Side-chain swaps in an antibody Fv modelled against an SLH domain-containing protein

The target was an SLH domain-containing protein from unclassified Bacillota, possibly a single domain of it.

Target sequence: MNAPVSRAEFVHILYGSMPADRYTARNSVSDNAIPDVKTGDAYAAEIYAFYRAGILTGSDQSGTFRPASSIQRCEVAAILVRMFTEAERVSITLN

Starting antibody Fv: VH: QVQLVQSGAEVKKPGSSVKVSCKVSGGSFGDNRINWVRQAPGQGLEWMGRIIPGYDNTNYAQKFQGRVTITADESTSTAYMELSSLRSEDTAVYYCARRDKEDGFSIWGQGTMVTVSS VL: DIQMTQSPSSLSASVGDRVTITCQASQDIRKFLNWYQHKPGKAPNLLISDASTLQTGVPSRFSGSGSGTHFTFTISSLQPEDIATYYCQHTFLSPPWTFGQGTKLEIK

Co-folded model of the target and the binder:
């Protein structure tokens, strides 16, 4: 079965590609602050880790993630650059 | 320009509940945080909780957990804060507030005085 | 909970004076600190976000600095309209978004 990979599943796969100590938190993103990702949701820990590390910033100014949507090629490129190049990581605050 | 307009002052008896409204105009409602902050006479500012209306996503200060309920009605662009089991120390001005682009609460309602007395 | 301690609790100064208020956090909050002005009968007014970012429309005599656990708020030349209570607030990682106890500023 070749079902499309969701944005949440993609983050889960990428998160596992490096040791967790590569995801140093730099942003204040409180629990439940991602509008459509609550703590306890599938892959929430990895998604929050990526927001806190500045690897993800969301699709709008509220920080909305859209966990069930498909990921776009330009988003993949941005995530990969930020994972491997700390200078490219982005500052955000979500409460 | 976003504005927050709150409901009017209330006088309540101990043990009852109060529900304060906060109507948002001039901006988006569903994807923005609405925070509630209060100030008792002679006291400082105290954060109570917030909602992200379009997602019914809430977070409450532990002090108020179990007594506060924050809700939203997207059809009227209005958020509500309900505080139950009122005590005299709940006498305060209650504010709704939100951020704009920067951190911090740059947009505030005018405040709602709630007086709890016998 | 992260505690925010302001110093001093109250302050009297003359028009034209340089006024300094400090805020100490009980743990490292990096730059996630905001400063508010609150006048009686009015809603609080955000002056500075993220330790040092001056909000649009706020006079340049107001400034903020610091990171970690120690933060400073300064009015370079006090004006009569600056009579208010000033609050710091953190927004780092975990609620509650605790405010300091406030600093009441009066004119001599």
């Amino acid at each position: 079965m070749n079902a499309p990979v969701s944005r949440a599943e993609f983050v889960h796969i990428l998160y596992g590609s490096m040791p967790a100590d590569r995801y140093t938190a730099r942003n204040s993103v409180s629990d439940n602050a991602i509008p459509d990702v609550k703590t306890g949701d599938a892959y929430a820990a990895e998604i929050y880790a990526f927001y806190r590390a500045g690897i993800l910033t969301g699709s709008d100014q509220s920080g909305t993630f859209r966990p069930a949507s498909s990921i776009q090629r330009c988003e993949v490129a941005a995530i990969l650059v930020r994972m491997f190049t700390e200078a490219e990581r982005v500052s955000i605050t979500l409460n | 320009q976003v504005q927050l307009v709150q409901s009017g002052a209330e006088v309540k008896k101990p043990g009852s509940s109060v529900k304060v409204s906060c109507k948002v105009s001039g901006g988006s409602f569903g994807d923005n945080r609405i925070n509630w902050v209060r100030q008792a006479p002679g006291q400082g500012l105290e954060w109570m909780g917030r909602i992200i209306p379009g997602y019914d996503n809430t977070n409450y200060a532990q002090k108020f957990q179990g007594r506060v309920t924050i809700t939203a009605d997207e059809s009227t662009s209005t958020a509500y804060m309900e505080l139950s089991s009122l005590r005299s120390e709940d006498t305060a001005v209650y504010y709704c507030a939100r951020r704009d682009k920067e951190d911090g609460f740059s947009i505030w309602g005018q405040g709602t005085m709630v007086t709890v007395s016998s | 909970d992260i505690q925010m301690t302001q110093s001093p609790s109250s302050l009297s100064a003359s028009v034209g004076d340089r006024v300094t208020i400090t805020c100490q956090a009980s743990q490292d909050i990096r730059k996630f600190l905001n400063w508010y002005q609150h006048k009686p009968g009015k809603a609080p007014n955000l002056l500075i976000s993220d330790a040092s970012t001056l909000q649009t429309g706020v006079p340049s005599r107001f400034s903020g600095s610091g990171s970690g656990t120690h933060f400073t708020f300064t009015i370079s030349s006090l004006q009569p309209e600056d009579i208010a209570t000033y609050y710091c607030q953190h927004t780092f990682l975990s609620p509650p978004w605790t405010f300091g106890q406030g600093t009441k500023l009066e004119i001599k």

All structures were computed, and every binding outcome was predicted from those models rather than measured.

Round 1 swapped heavy-chain D to S at position 31 (numbered sequentially along each chain), and predicted affinity fell. In CDR-H1, this aspartate had rested against target S62 and hydrogen-bonded to it through the backbone, despite lying near the like-charged target D60. The serine variant could not be placed reliably, so the contacts offered no explanation. The starting design remained the baseline.

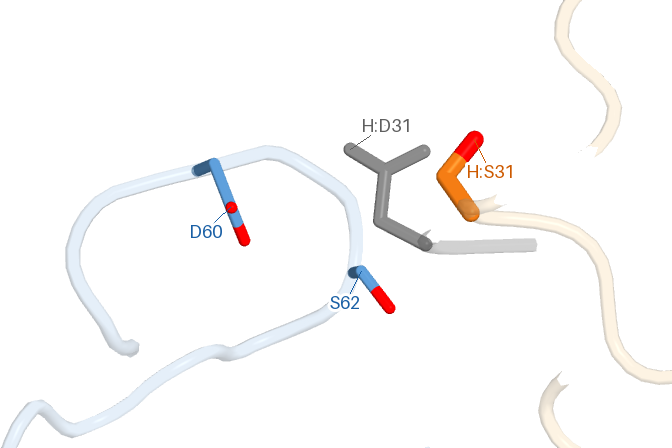
Heavy-chain D to S at position 31 near target D60 and S62, with the old side chain gray, the new one orange and target residues blue. Each close-up shows one of several predicted models, with close polar atoms joined by dashes; the description keeps to bonds found in a majority of the models.

Round 2 swapped light-chain P to E at position 95, with a strongly negative predicted effect. The CDR-L3 proline had only grazed target S30, and the variant yielded no dependable pose. Proline restricts the backbone, so it may have mattered for loop shape. The swap was dropped.

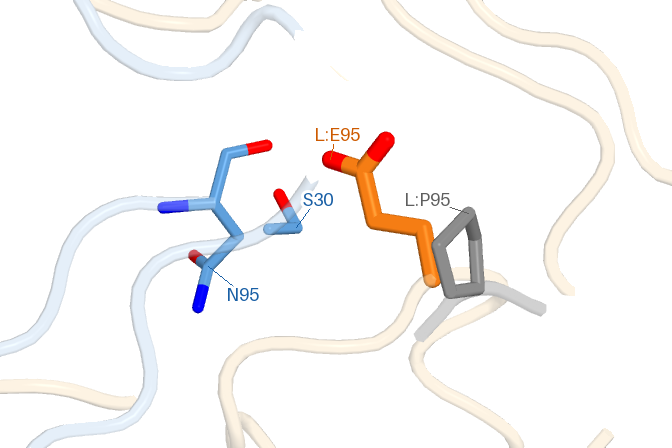
Light-chain P to E at position 95, overlaid on the earlier pose beside target S30 and N95.

Round 3 combined heavy-chain F to G at position 105 with light-chain T to S at position 91. Predicted affinity rose sharply, and the pair entered the baseline. Neither residue at CDR-H3 position 105 made lasting target contact. In CDR-L3, serine kept the backbone hydrogen bond to target S28 and added a side-chain bond to it.

Elsewhere, heavy-chain K101 bonded to the target T57 backbone, and heavy-chain R50 and R99 settled against target N95 and T93, respectively. Heavy-chain D103 left target T93, while light-chain R30 and L93 lost bonds to target A25 and S28. The loops may have repacked, but neither swap could be credited alone.

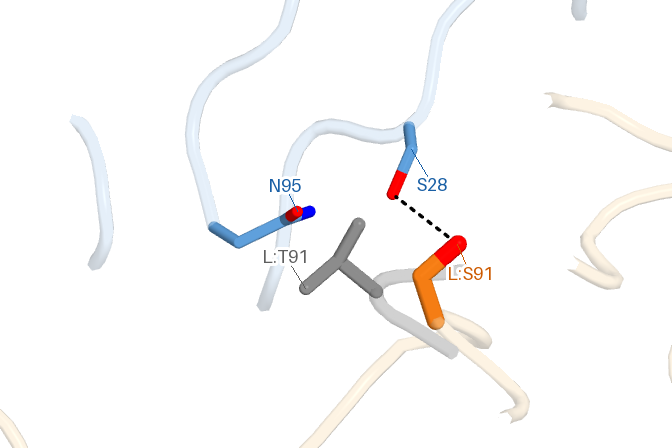
Light-chain T to S at position 91, with target S28 and N95.

In round 4, heavy-chain R to Q at position 99 lowered predicted affinity and was discarded. The CDR-H3 arginine had lain against target T93, whereas the shorter, neutral glutamine held no stable contact. Heavy-chain R50, I52 and K101 also lost contacts, despite gains at heavy-chain Y55 and light-chain L93. Arginine may therefore have supported the surrounding interface.

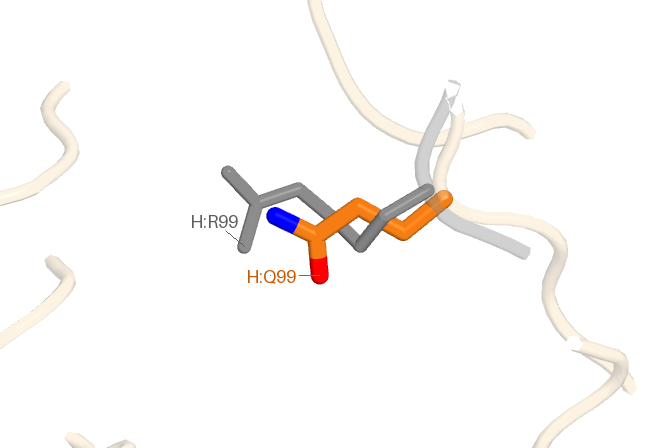
Heavy-chain R to Q at position 99, with the old binder overlaid on the new pose and no target residue near enough to draw.

Round 5 swapped light-chain L to E at position 93. The predicted effect was positive, and this variant became the baseline. The CDR-L3 backbone kept its hydrogen bond to the backbone of target D31, while glutamate reached target R52, a plausible gain from pairing opposite charges. Heavy-chain R50 also gained contacts with target D31 and A33, as did heavy-chain K101 with target G63.

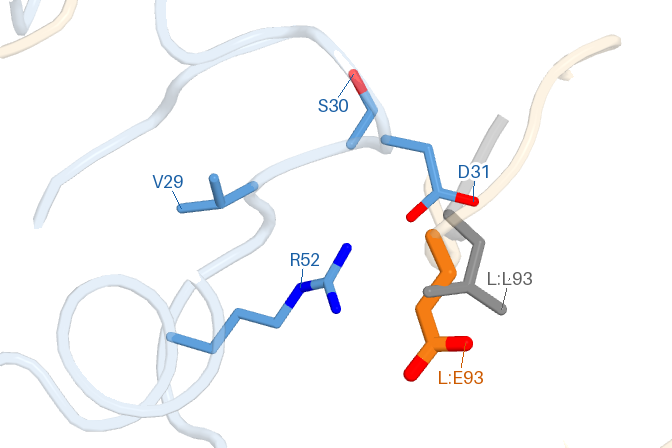
Light-chain L to E at position 93, with target V29, S30, D31 and R52.

Round 6 swapped light-chain W to L at position 97, and predicted affinity rose, so leucine joined the baseline. The CDR-L3 tryptophan had touched target S30 and N95, but leucine touched only N95. Light-chain E93 also came near the like-charged target D31. These changes did not explain the gain, although the smaller side chain may have eased crowding.

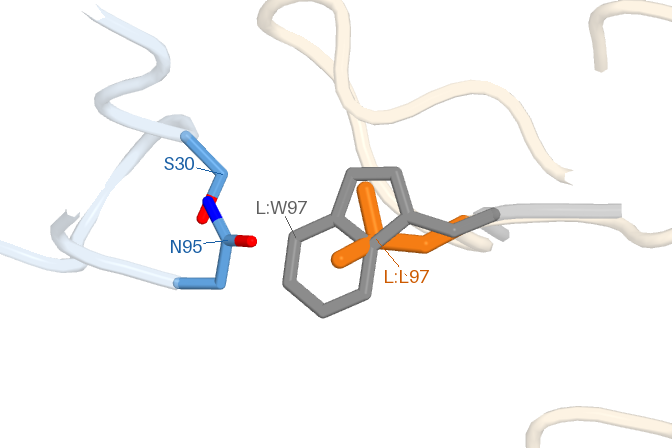
Light-chain W to L at position 97, with target S30 and N95.

In round 7, heavy-chain G to M at position 30 left predicted affinity about level and was not kept. Both residues only brushed target Q61 and S62, suggesting that this edge of CDR-H1 offered the hydrophobic methionine little to grip.

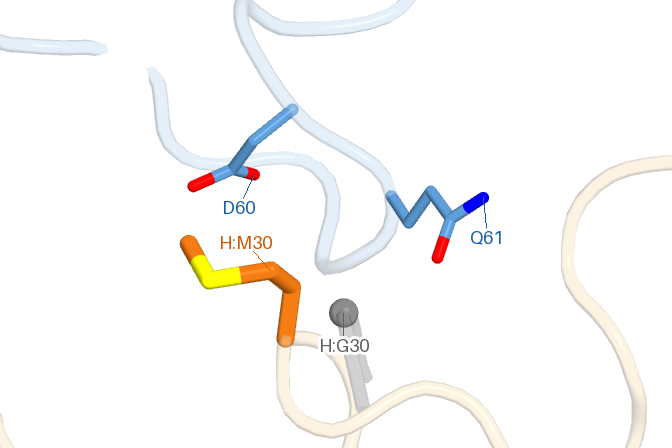
Heavy-chain G to M at position 30, with target D60 and Q61.

Round 8 swapped light-chain R to L at position 30, with a neutral predicted effect. This CDR-L1 position had marginal contact with target A25 before and after, so its charge apparently contributed little. The baseline kept arginine.

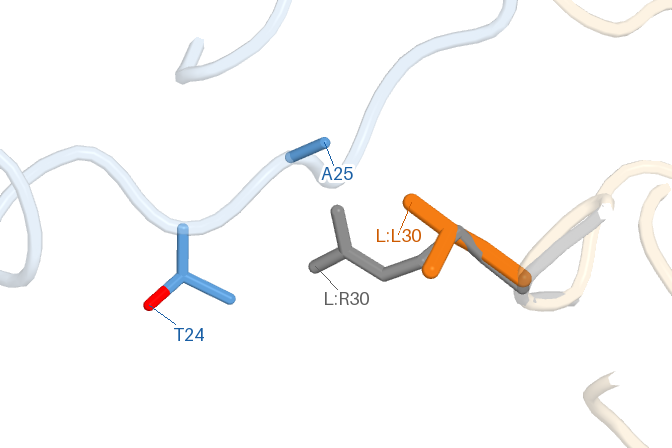
Light-chain R to L at position 30, with target T24 and A25.

Round 9 swapped heavy-chain K to Y at position 101, and predicted affinity scarcely moved. The CDR-H3 lysine had hydrogen-bonded to the backbones of target T57 and D60, lain against target T57, Q61, G63, I92 and L94, and paired backbone to backbone with target T93. Tyrosine preserved the T57 and T93 bonds and the packing against Q61, I92 and L94. A long side chain with a hydrogen-bond donor thus seemed sufficient even without charge. Lysine stayed in the baseline.

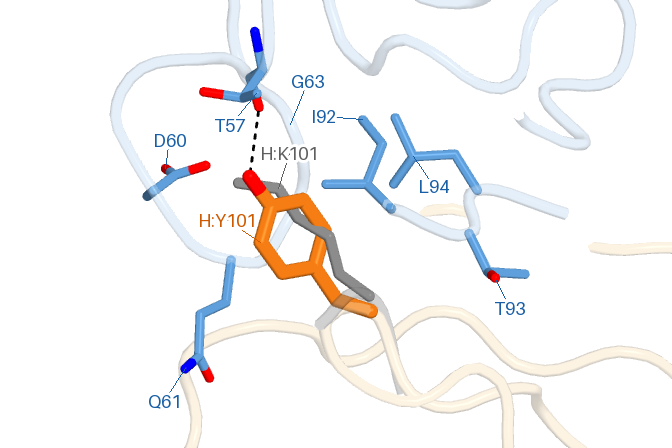
Heavy-chain K to Y at position 101, with target T57, D60, Q61, G63 and I92 to L94.

For round 10, light-chain S to Q at position 94, the predicted effect was negligible. The CDR-L3 serine had hydrogen-bonded to target D31, which glutamine merely skimmed, so that bond appeared dispensable. The swap was not adopted.

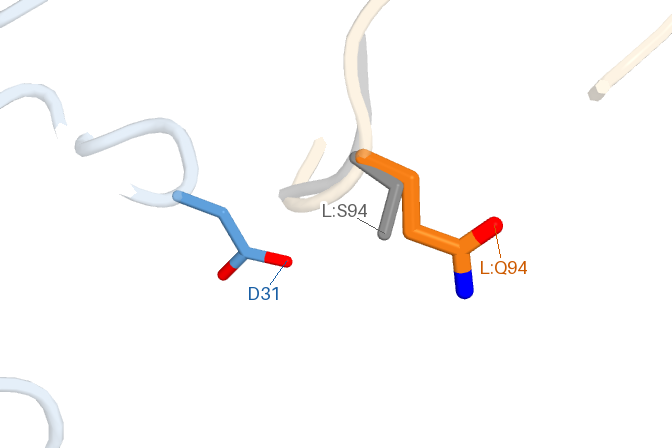
Light-chain S to Q at position 94, with target D31.

Round 11 swapped light-chain K to R at position 31 and left predicted affinity essentially unchanged. The CDR-L1 lysine had leaned on target R26 and bonded to its backbone. Arginine made only glancing contact, suggesting that this interaction carried little weight. Lysine was retained.

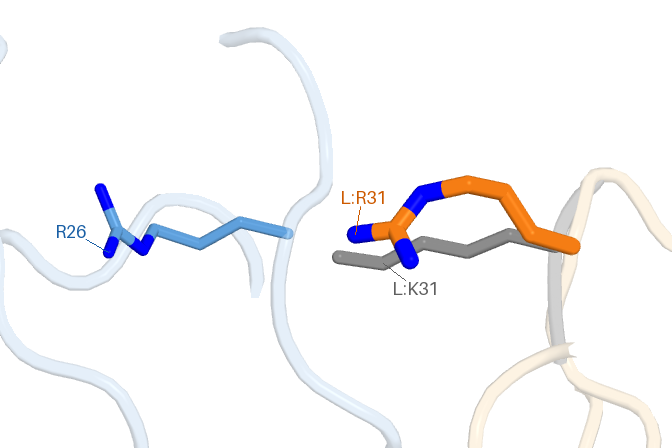
Light-chain K to R at position 31, with target R26.

In round 12, heavy-chain D to N at position 100 had a neutral predicted effect, and the baseline stood. Both CDR-H3 residues were at the fringe of target T93, so the charge seemed unimportant. Heavy-chain N59 lost its hydrogen bond to target N32 without evident cost.

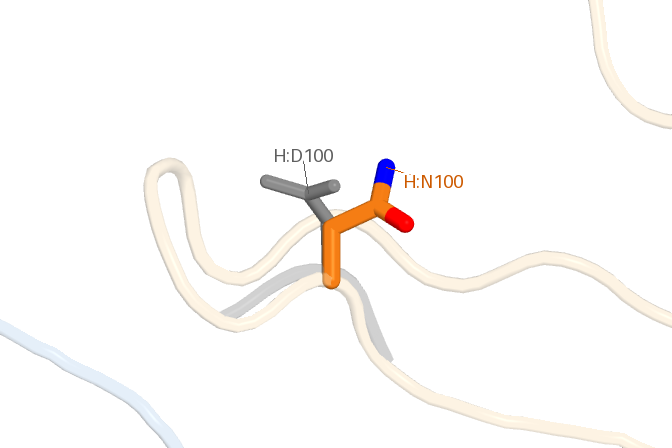
Heavy-chain D to N at position 100, with no target residue near enough to draw.

Round 13 paired heavy-chain N to S at position 57 with heavy-chain K to H at position 101. Predicted affinity fell steeply, and both were rejected. In CDR-H2, asparagine had bonded to the backbones of target N32 and P35, whereas serine bonded only to target K38. Histidine kept the backbone pairing with target T93 but otherwise engaged only target Q61. Heavy-chain D31, Y55 and N59 also lost contacts. Both replacements may have been too short, but their effects could not be separated.

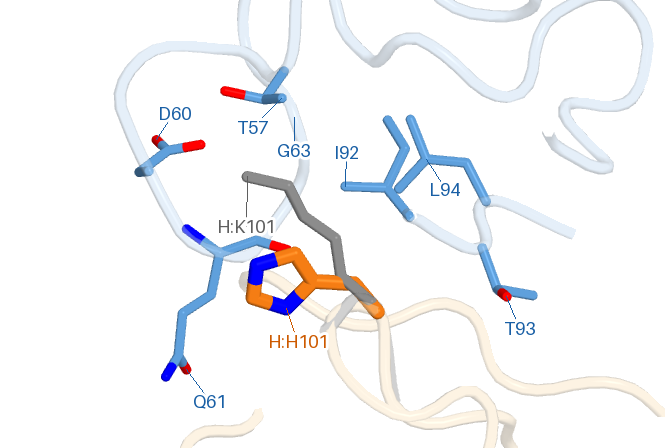
Heavy-chain K to H at position 101, with target T57, D60, Q61, G63 and I92 to L94.

Round 14 combined heavy-chain R to T at position 33 with heavy-chain Y to F at position 55. The predicted effect was strongly negative, and neither was kept. The CDR-H1 arginine had bonded to the backbones of target A33 and S62, while threonine made no persistent contact. The pose shifted, and CDR-H2 position 55 left target P35, D36 and T64 for target I13 and L14. Heavy-chain D31 and R50 lost contacts too. Losing arginine's reach may have loosened the pose, though the missing tyrosine hydroxyl could also have contributed.

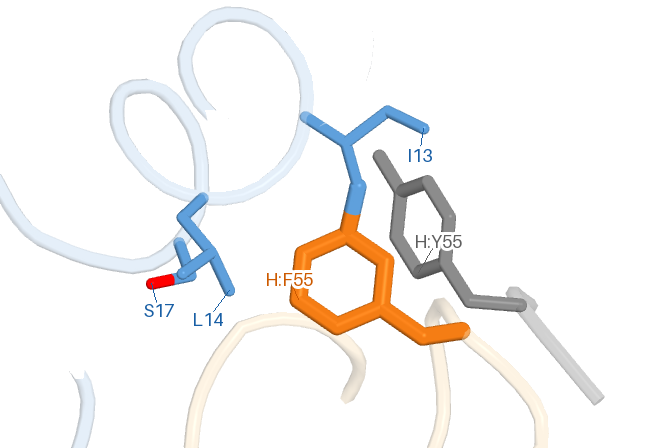
Heavy-chain Y to F at position 55, with the old binder overlaid on the new pose beside target I13, L14 and S17.

Round 15 coupled heavy-chain K to Q at position 101 with light-chain F to S at position 32, and predicted affinity fell markedly. Glutamine replaced lysine's broad network with a hydrogen bond to target S62. In CDR-L1, phenylalanine had covered target A25 through S28, whereas serine only bonded to S28. Light-chain R30 and D50 gained contacts, but heavy-chain R99 and light-chain K31 lost theirs. Reduced packing at either swapped site could have caused the decline, and the baseline was unchanged.

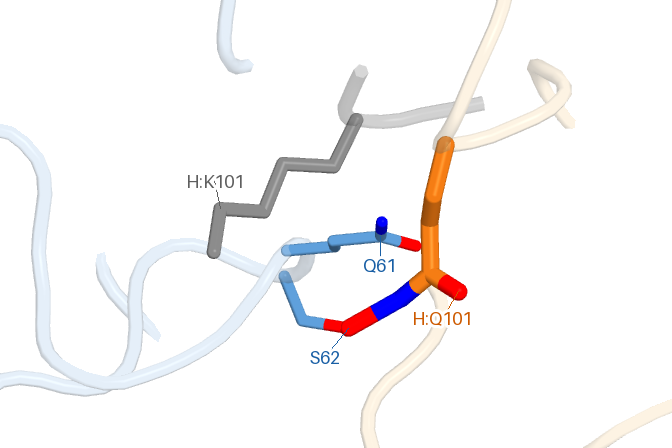
Heavy-chain K to Q at position 101, with the old binder overlaid on the new pose beside target Q61 and S62.

The best design was the round 6 variant, carrying heavy-chain G105 and light-chain S91, E93 and L97. Its predicted affinity was far above the starting design's, and its interface was modelled with confidence.

Final antibody Fv: VH: QVQLVQSGAEVKKPGSSVKVSCKVSGGSFGDNRINWVRQAPGQGLEWMGRIIPGYDNTNYAQKFQGRVTITADESTSTAYMELSSLRSEDTAVYYCARRDKEDGGSIWGQGTMVTVSS VL: DIQMTQSPSSLSASVGDRVTITCQASQDIRKFLNWYQHKPGKAPNLLISDASTLQTGVPSRFSGSGSGTHFTFTISSLQPEDIATYYCQHSFESPPLTFGQGTKLEIK

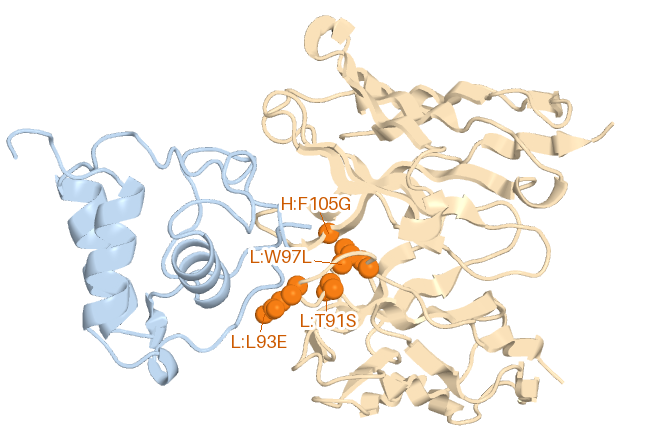
The final complex, with the target pale blue, the binder pale orange and side chains that differ from the start as orange spheres.

Overall, the predictions favored polar side chains that reached the exposed backbone of the target's loops. Heavy-chain R33, R50, N57 and K101 supplied these bonds, and position 101 also accepted tyrosine. Heavy-chain D31 was preferred beside target S62, and R99 beside target T93 and N95. Aromatic heavy-chain Y55 and light-chain F32 covered the target loops around P35 and N27, although they, like heavy-chain R33 and N57, were changed only in pairs.

In CDR-L3, the models favored an acidic E93, which formed a salt bridge with target R52 in the final complex, along with proline at 95 and leucine over tryptophan at 97. Small residues at light-chain 91 and heavy-chain 105 were favored as a pair. The swaps at heavy-chain 30 and 100 and light-chain 30, 31 and 94 made little difference. The predictions argued against replacing the CDR-L3 proline with glutamate and against combined swaps that shortened the backbone-binding side chains or removed aromatic cover.